Minibinder design review: a Rap1a immunity protein domain

The starting design is a 65-residue helical minibinder that sets its first and third helices against a Rap1a immunity protein domain-containing protein from Thalassospira sp. All structures and binding changes here are a computational model's predictions, not measurements.

Target sequence: MKRLLCTILLSLVVLPSANADTGNDLLSMCSDSRDEAQLYCVTYINGIVDGLSIVPNKTFCAPTGVDWRQVRDISIEYINGLPEFRHVLAAILVNSAMTEAFPCQN

Starting binder: QSRFDMFIEFVREVFERAKKKGGKAAELLAELDASDDDDDDDSDDTIDIMLQALQLAMREMFLGA

Computed backbone of the complex, before any changes:
């Protein structure tokens, strides 16, 4: 009976769902004045941009010397300008922002 | 538990390991600690140093020192 009670107690542990940030989630961190929230904001955006920069079907071509401040500002301004899409995944919105700012040649 | 809390715990752990190794990331973190007191007027410059330290610390973890 004690093993059954331990099994029941373990099954009551609610594991959080892992979800990617939406535009709303990202904007919330990017607008928070704490240095830690700003670090989260920039690292999240940089991770998205770096990952998408090396795929064979990439849609944006950032110039040499573009820096994280510029990438952050492009991303935030784009998401701010599209309130109706802020529920969409941040990765999709950041990719769209970078594609608009730095389209690859046709 | 929020993704922000998990991120902060990850960064704290990475920085603590970098400080123990004493590499280039540890030097940047020491500069950040020395300038922290009660003045953080240019948050972009602070974030830039934190980003550099994080990148170096992660490279040092993968490459060894």
């Amino acid at each position: 009976m004690k093993r059954l009670l331990c099994t029941i107690l373990l099954s009551l542990v609610v594991l959080p769902s892992a979800n990617a940030d939406t535009g709303n989630d990202l904007l919330s961190m990017c607008s928070d004045s704490r240095d830690e929230a700003q670090l989260y904001c920039v690292t999240y955006i940089n991770g998205i941009v770096d990952g998408l920069s090396i795929v064979p079907n990439k849609t944006f071509c950032a110039p040499t010397g573009v820096d994280w401040r510029q990438v952050r500002d492009i991303s935030i301004e784009y998401i701010n300008g599209l309130p109706e899409f802020r529920h969409v995944l941040a990765a999709i919105l950041v990719n769209s922002a970078m594609t608009e700012a730095f389209p690859c040649q046709n | 538990q929020s993704r922000f809390d998990m991120f902060i715990e990850f960064v704290r752990e990475v920085f603590e390991r970098a400080k123990k190794k004493g590499g280039k990331a540890a030097e940047l973190l020491a500069e950040l600690d020395a300038s922290d007191d009660d003045d953080d007027d240019d948050s972009d410059d602070t974030i830039d140093i934190m980003l550099q330290a994080l990148q170096l610390a992660m490279r040092e973890m993968f490459l060894g020192a």

On helix 1, binder F4, F7, I8 and V11 cover a patch around target E36, L39 and Y40. On helix 3, binder I47 and L51 lie against target W68, while nearby aspartates meet target R69 and R72. Edits always refer to the binder. Each mutant is made from and compared with the incumbent, the best design so far, initially the starting design.

Mutant 1. R3L/F4M/F7Y/I47N alters both helices. R3 pairs with target D21, F4 and F7 share target Y40, and I47 touches target D35, Q38 and W68. Computed binding goes down sharply. The model cannot place the mutant reliably, perhaps because nonpolar contacts are disturbed on both helices at once.

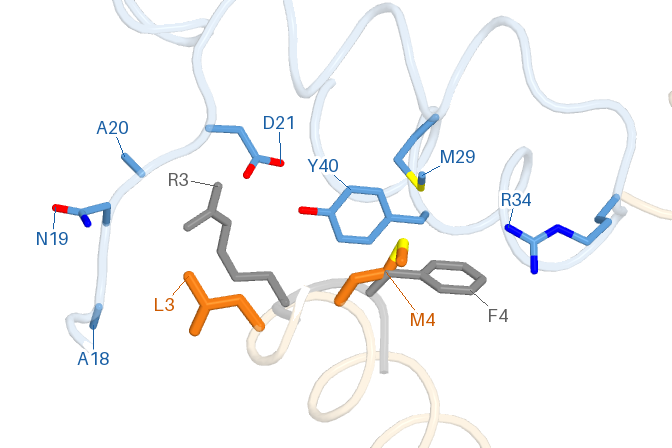
F4M and R3L on the earlier pose near target D21, M29 and Y40, with old side chains gray, new ones orange and target residues blue. The close-ups each come from a single predicted structure, whose polar contacts are dashed; the discussion ignores those that don't recur across predictions.

Mutant 2. D40S/M50R/L51G replaces a loop aspartate with no lasting contact and two residues resting on target L39; L51 also reaches target V42 and W68. The mutant is predicted to bind far worse, and its placement is uncertain. Glycine removes a side chain and tends to destabilize helices, a plausible contribution.

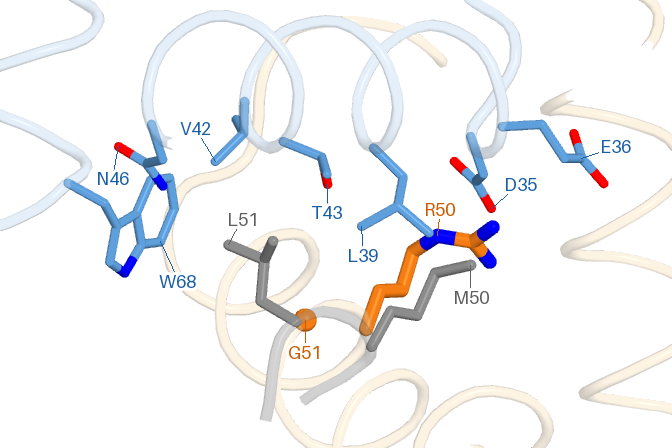
L51G and M50R near target L39, V42 and W68.

Mutant 3. In R3F/F7L/S43E, R3 gives up its bonds to target D21 and the N19 backbone, F7 its ring against target L39, Y40 and T43, and S43 a marginal contact with target D35. Predicted affinity decreases steeply. No dependable pose emerges; leucine may fill the ring's space poorly.

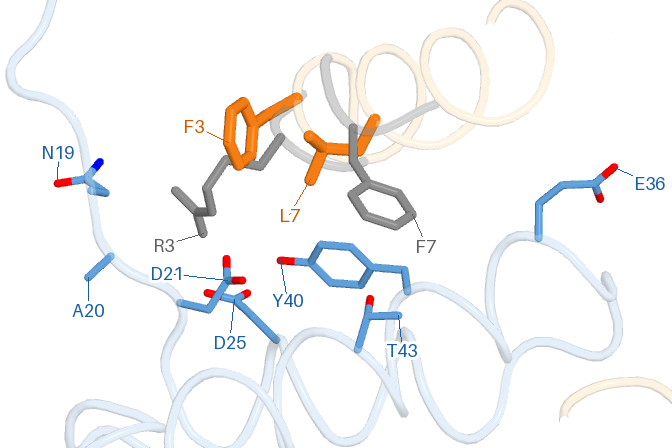
R3F and F7L near target D21, Y40 and T43.

Mutant 4. R3Y/F4W/D44N changes R3 beside target D21, F4 against target M29, R34, E36, A37 and Y40, and D44, which salt-bridges target R72. This is predicted to weaken binding. The pose is unresolved, though tryptophan could crowd its site and asparagine cannot keep the charge pair.

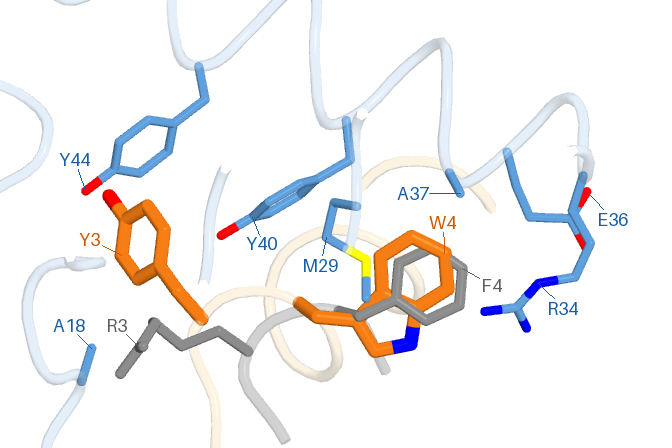
F4W and R3Y near target M29, A37 and Y40.

Mutant 5. F7Y/I8R/T46S/M50T edits F7 and M50, both on target L39, along with I8 on target E36 and T46 at the edge of target D35. Computed binding falls a long way. With no trustworthy model of the complex, one can only suspect that the binding face has become too polar.

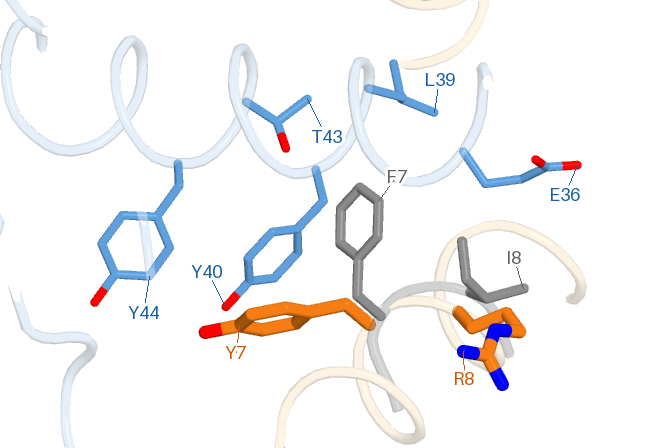
F7Y and I8R on the earlier pose near target E36, L39 and Y40.

Mutant 6. R3S/F7R/D48L takes away R3's salt bridge to target D21, F7's ring beside target Y40 and D48's hydrogen bond to target W68. The combination is predicted to diminish binding greatly. Docking is uncertain, but a charge in a nonpolar site and a lost hydrogen bond could both be costly.

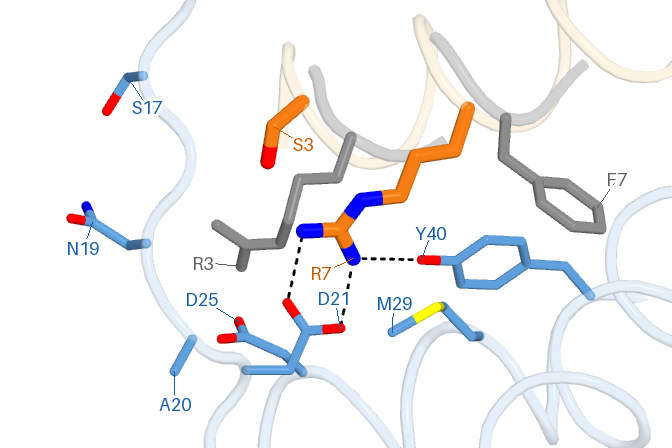
F7R and R3S near target D21, M29 and Y40.

Mutant 7. R3A/F7Q/D45N neutralizes the partners of target D21 and R69 and replaces the phenylalanine on target L39 and Y40. Predicted affinity is much lower, and the binder has no convincing placement. Glutamine probably covers that hydrophobic surface poorly, though its effect is not isolated.

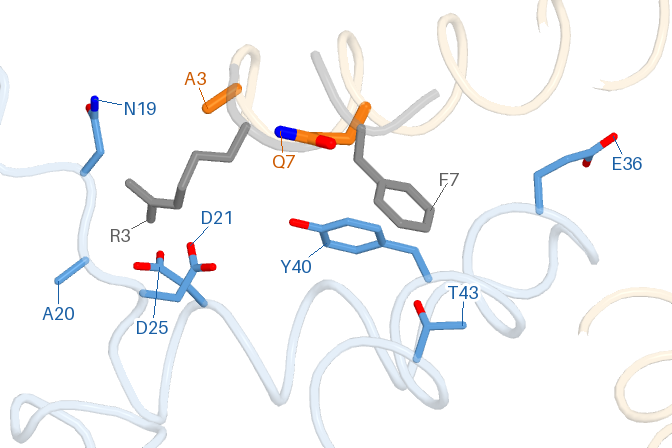
R3A and F7Q near target D21, Y40 and T43.

Mutant 8. R3M/F7L/I8V puts aliphatic residues where helix 1 meets target D21, Y40 and E36, respectively. The mutant is predicted to bind much worse. Its pose is unclear, but the result suggests that hydrophobicity alone is insufficient and that side-chain size and shape matter.

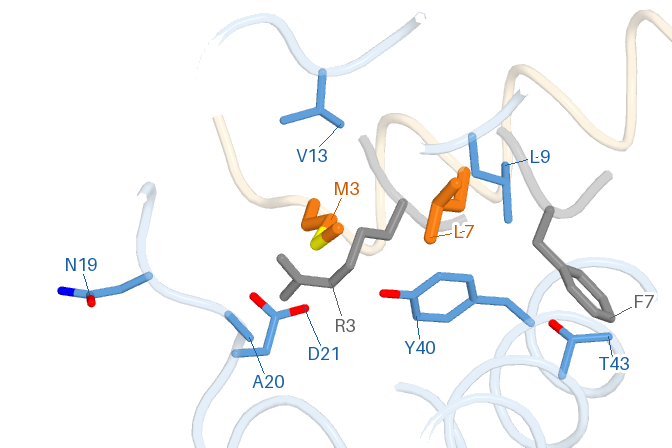
R3M and F7L near target D21, Y40 and T43.

Mutant 9. R3H/F4M/D45W replaces the residues salt-bridging target D21 and R69, plus the ring between target M29 and Y40. Computed binding is about unchanged, so the incumbent stays. H3 grazes the target, W45 makes no lasting contact, and M4 keeps target M29, A37 and Y40. Binder D5 now pairs with target R34, while I8 reaches target A37 and R12 target E36. These gains may offset the lost salt bridges.

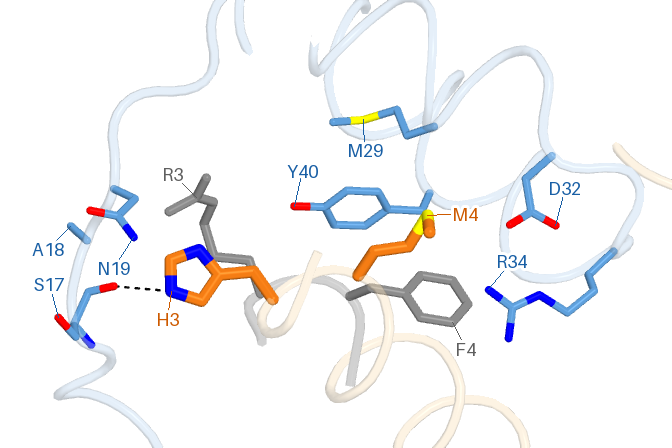
F4M and R3H near target M29, R34 and Y40.

Mutant 10. R3V/F4N/D44E changes R3 at target D21 and F4 at target M29 and Y40, and lengthens the acid by target W68, R69 and R72. Predicted affinity decreases substantially. The complex cannot be modelled with confidence; asparagine seems a poor match for the largely nonpolar site around position 4.

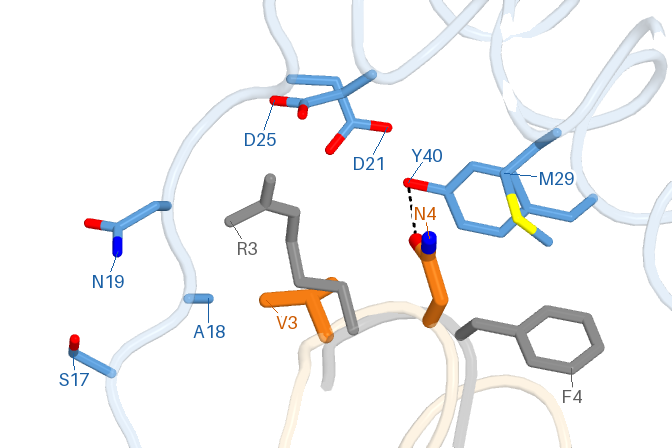
F4N and R3V near target D21, M29 and Y40.

Mutant 11. D41K/D42P/T46H changes two loop aspartates with no persistent contacts and a threonine that only brushes target D35. Computed binding goes up, and this mutant becomes the incumbent. K41 hydrogen-bonds to the target C30 backbone and touches target S33, P42 rests on target Q38, and H46 hydrogen-bonds to target D35. Idle positions now join the interface, and shedding negative charge near target D32 and D35 probably helps too.

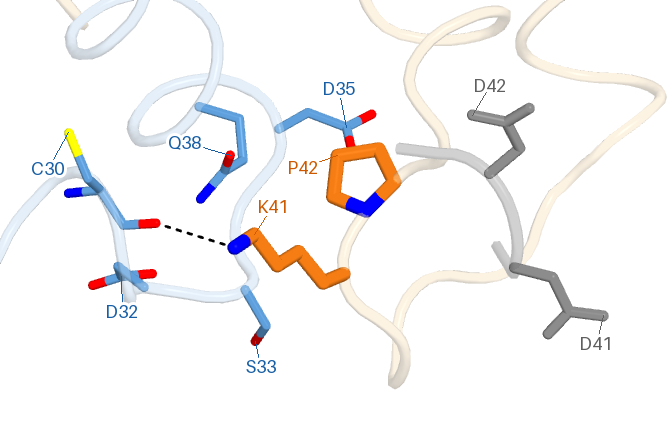
D41K and D42P near target C30, S33 and Q38, with the old binder overlaid on the new pose.

Mutant 12. R3V/K41N/D48A replaces three hydrogen-bonding residues: R3, here bonded to target N19 and Y44, K41 to target C30, and D48 to target W68. This is predicted to weaken binding severely. N41 still touches target S33, but V3 and A48 only skim the surface. All those bonds disappear, as does binder D45's salt bridge to target R69, and the combined loss likely explains the drop.

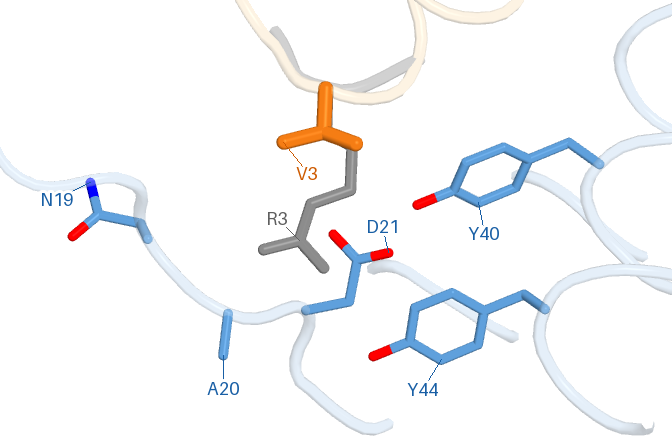
R3V near target N19, Y40 and Y44.

Mutant 13. R3M/K41S/P42Y/M50G edits R3 on target Y40, the loop residues on target C30, S33 and Q38, and M50, now against target D35. Computed binding drops heavily, with no reliable pose. Undoing the loop's fit and putting glycine in helix 3 are both possible causes.

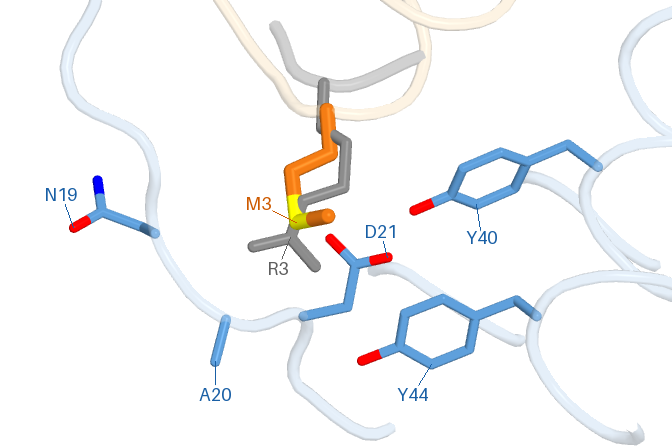
R3M near target N19, Y40 and Y44.

Mutant 14. F4M/D40G/L51R changes F4 by target M29 and Y40, D40 at the fringe of target S33, and L51 on target L39, V42 and W68. The set is predicted to boost binding and becomes the incumbent. M4 holds target M29, A37 and Y40, G40 remains peripheral, and R51 keeps target L39 and W68, presumably through its long stem. Binder V11 gains target E36. As in mutant 9, D5 gains target R34 and I8 target A37, hinting that flexible methionine lets helix 1 settle differently.

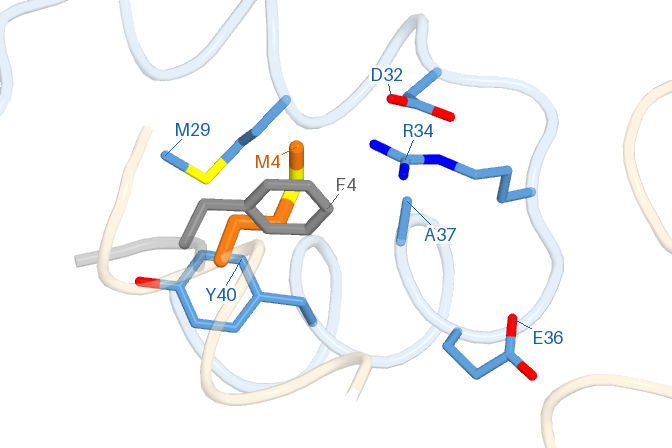
F4M near target M29, R34, A37 and Y40.

Mutant 15. R3H/V11Y/D45Y puts rings in place of the partners of target D21 and R69 and the valine on target E36 and L39. The mutant is predicted to bind worse. H3 hydrogen-bonds to target D21 and Y11 to target T43, while Y45 has no stable partner. However, binder M4 loses target A37, F7 loses target L39, and R12 approaches the like-charged target R34. Bulky Y11 may be displacing the helix.

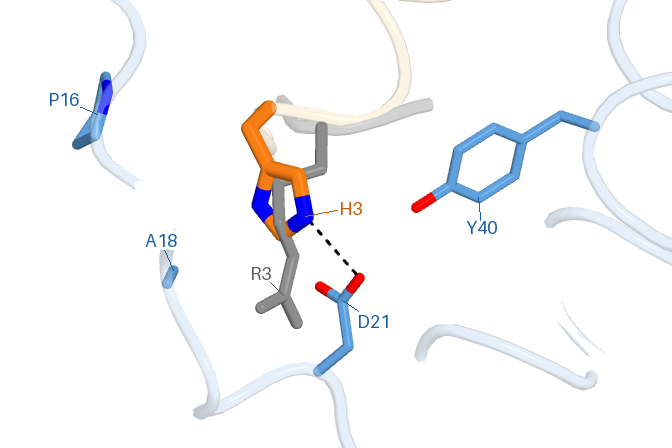
R3H near target D21 and Y40, with the old binder overlaid on the new pose.

Mutant 16. D5N/F7M/R12Y replaces the residues salt-bridging target R34 and E36 and the ring on target L39 and Y40. Predicted affinity decreases sharply. N5 and Y12 keep only faint contact, M7 holds just target Y40, and binder M4 slips off target A37 and Y40. Helix 1 appears to loosen without its ring and charge pairs.

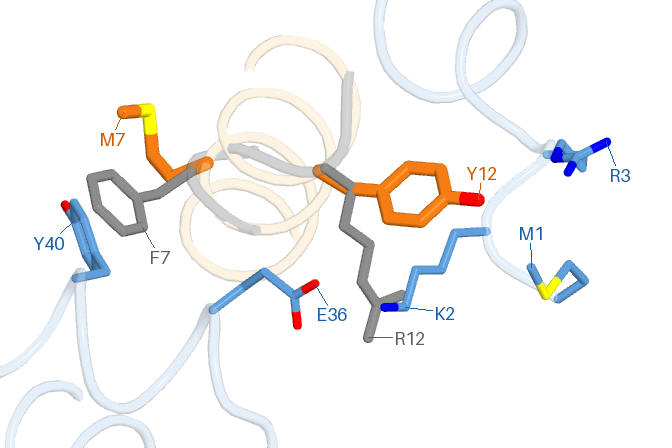
F7M and R12Y near target E36 and Y40, with the old binder overlaid on the new pose.

Mutant 17. M4K/G40Q/M50H changes M4 on target M29, A37 and Y40, G40 near target S33, and M50 on target D35, E36 and L39. Computed binding goes down. K4 finds a salt bridge with target D21 but leaves target A37, and H50 loses target E36. The helix 1 contacts gained in mutant 14 vanish, suggesting that the new charge pair comes at the expense of overall fit.

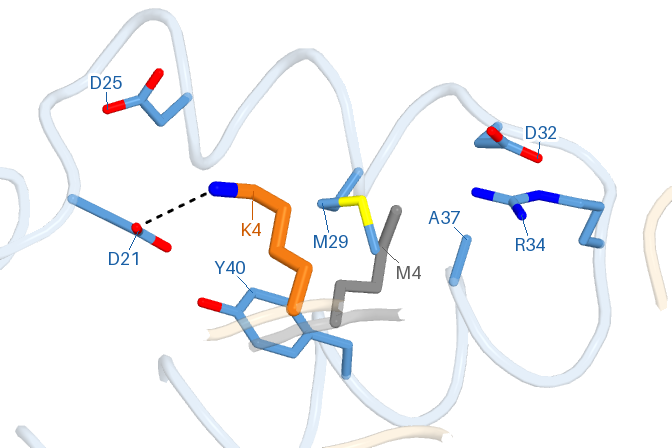
M4K near target D21, M29, A37 and Y40.

Mutant 18. R12Q/D45N/R51K neutralizes the partners of target E36 and R69 and swaps the arginine on target L39 and W68 for lysine. The edits are predicted to diminish binding. Both salt bridges go, and K51 retains only target L39. Lysine may lack the breadth that leucine and arginine offer the tryptophan ring.

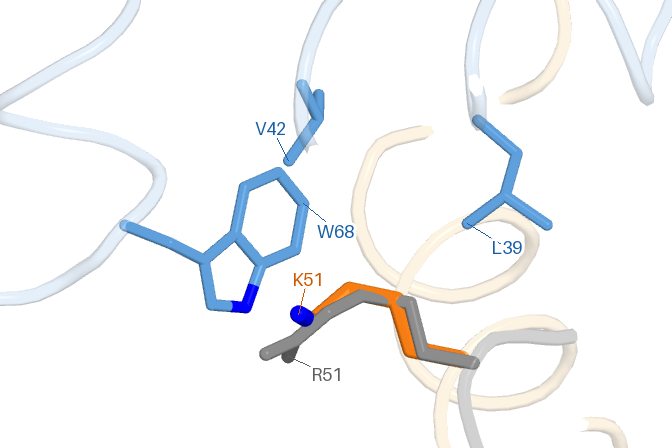
R51K near target L39, V42 and W68.

Mutant 19. R3P/E31L/K41M/D45E edits R3 at target N19 and D21, the noncontacting E31 on helix 2, K41 along target C30, S31, S33 and Q38, and D45 at target R69. This is predicted to strengthen binding, making it the incumbent. M41 lies on target S33 and Q38, P3 just grazes target Y40, and neither L31 nor E45 makes steady contact. Binder D48 pairs with target R69. The contacts do not explain the gain.

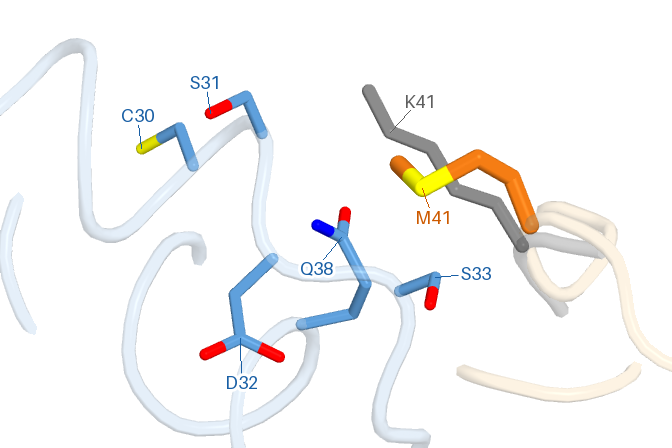
K41M near target C30, S33 and Q38.

Mutant 19 is the best design overall, with a confidently modelled interface and far better predicted binding than the start. It carries R3P/F4M/E31L/D40G/D41M/D42P/D45E/T46H/L51R.

Final binder: QSPMDMFIEFVREVFERAKKKGGKAAELLALLDASDDDDGMPSDEHIDIMRQALQLAMREMFLGA

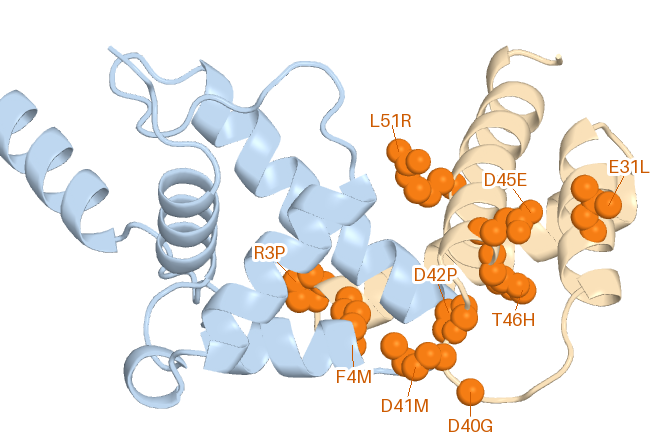
The final complex, with the target pale blue, the binder pale orange and side chains that differ from the start as orange spheres.

Every mutant combines edits, so preferences at single positions remain inferences. On helix 1, the predictions favor nonpolar cover for target M29, A37, L39 and Y40: methionine at binder position 4, phenylalanine at 7, and aliphatic I8 and V11. Every mutant replacing F7 is predicted to bind far worse. Alongside these, R12 suits target E36, and D5 can pair with target R34.

On helix 3, the predictions favor I47 and arginine or leucine at 51 against target W68, M50 over target L39, and H46 hydrogen-bonding to target D35. Aspartates at 44 and 48 complement target R72 and R69, with D48 also bonding to target W68. In the loop, methionine or lysine at 41 and proline at 42 engage target S33 and Q38 where aspartates do not. The starting salt bridges from positions 3 and 45 appear dispensable.

The predictions argue against polar side chains at 4, 7 or 47, a bulky ring at 11, glycine at 50 or 51, and giving up the charges at 12, 44 or 48.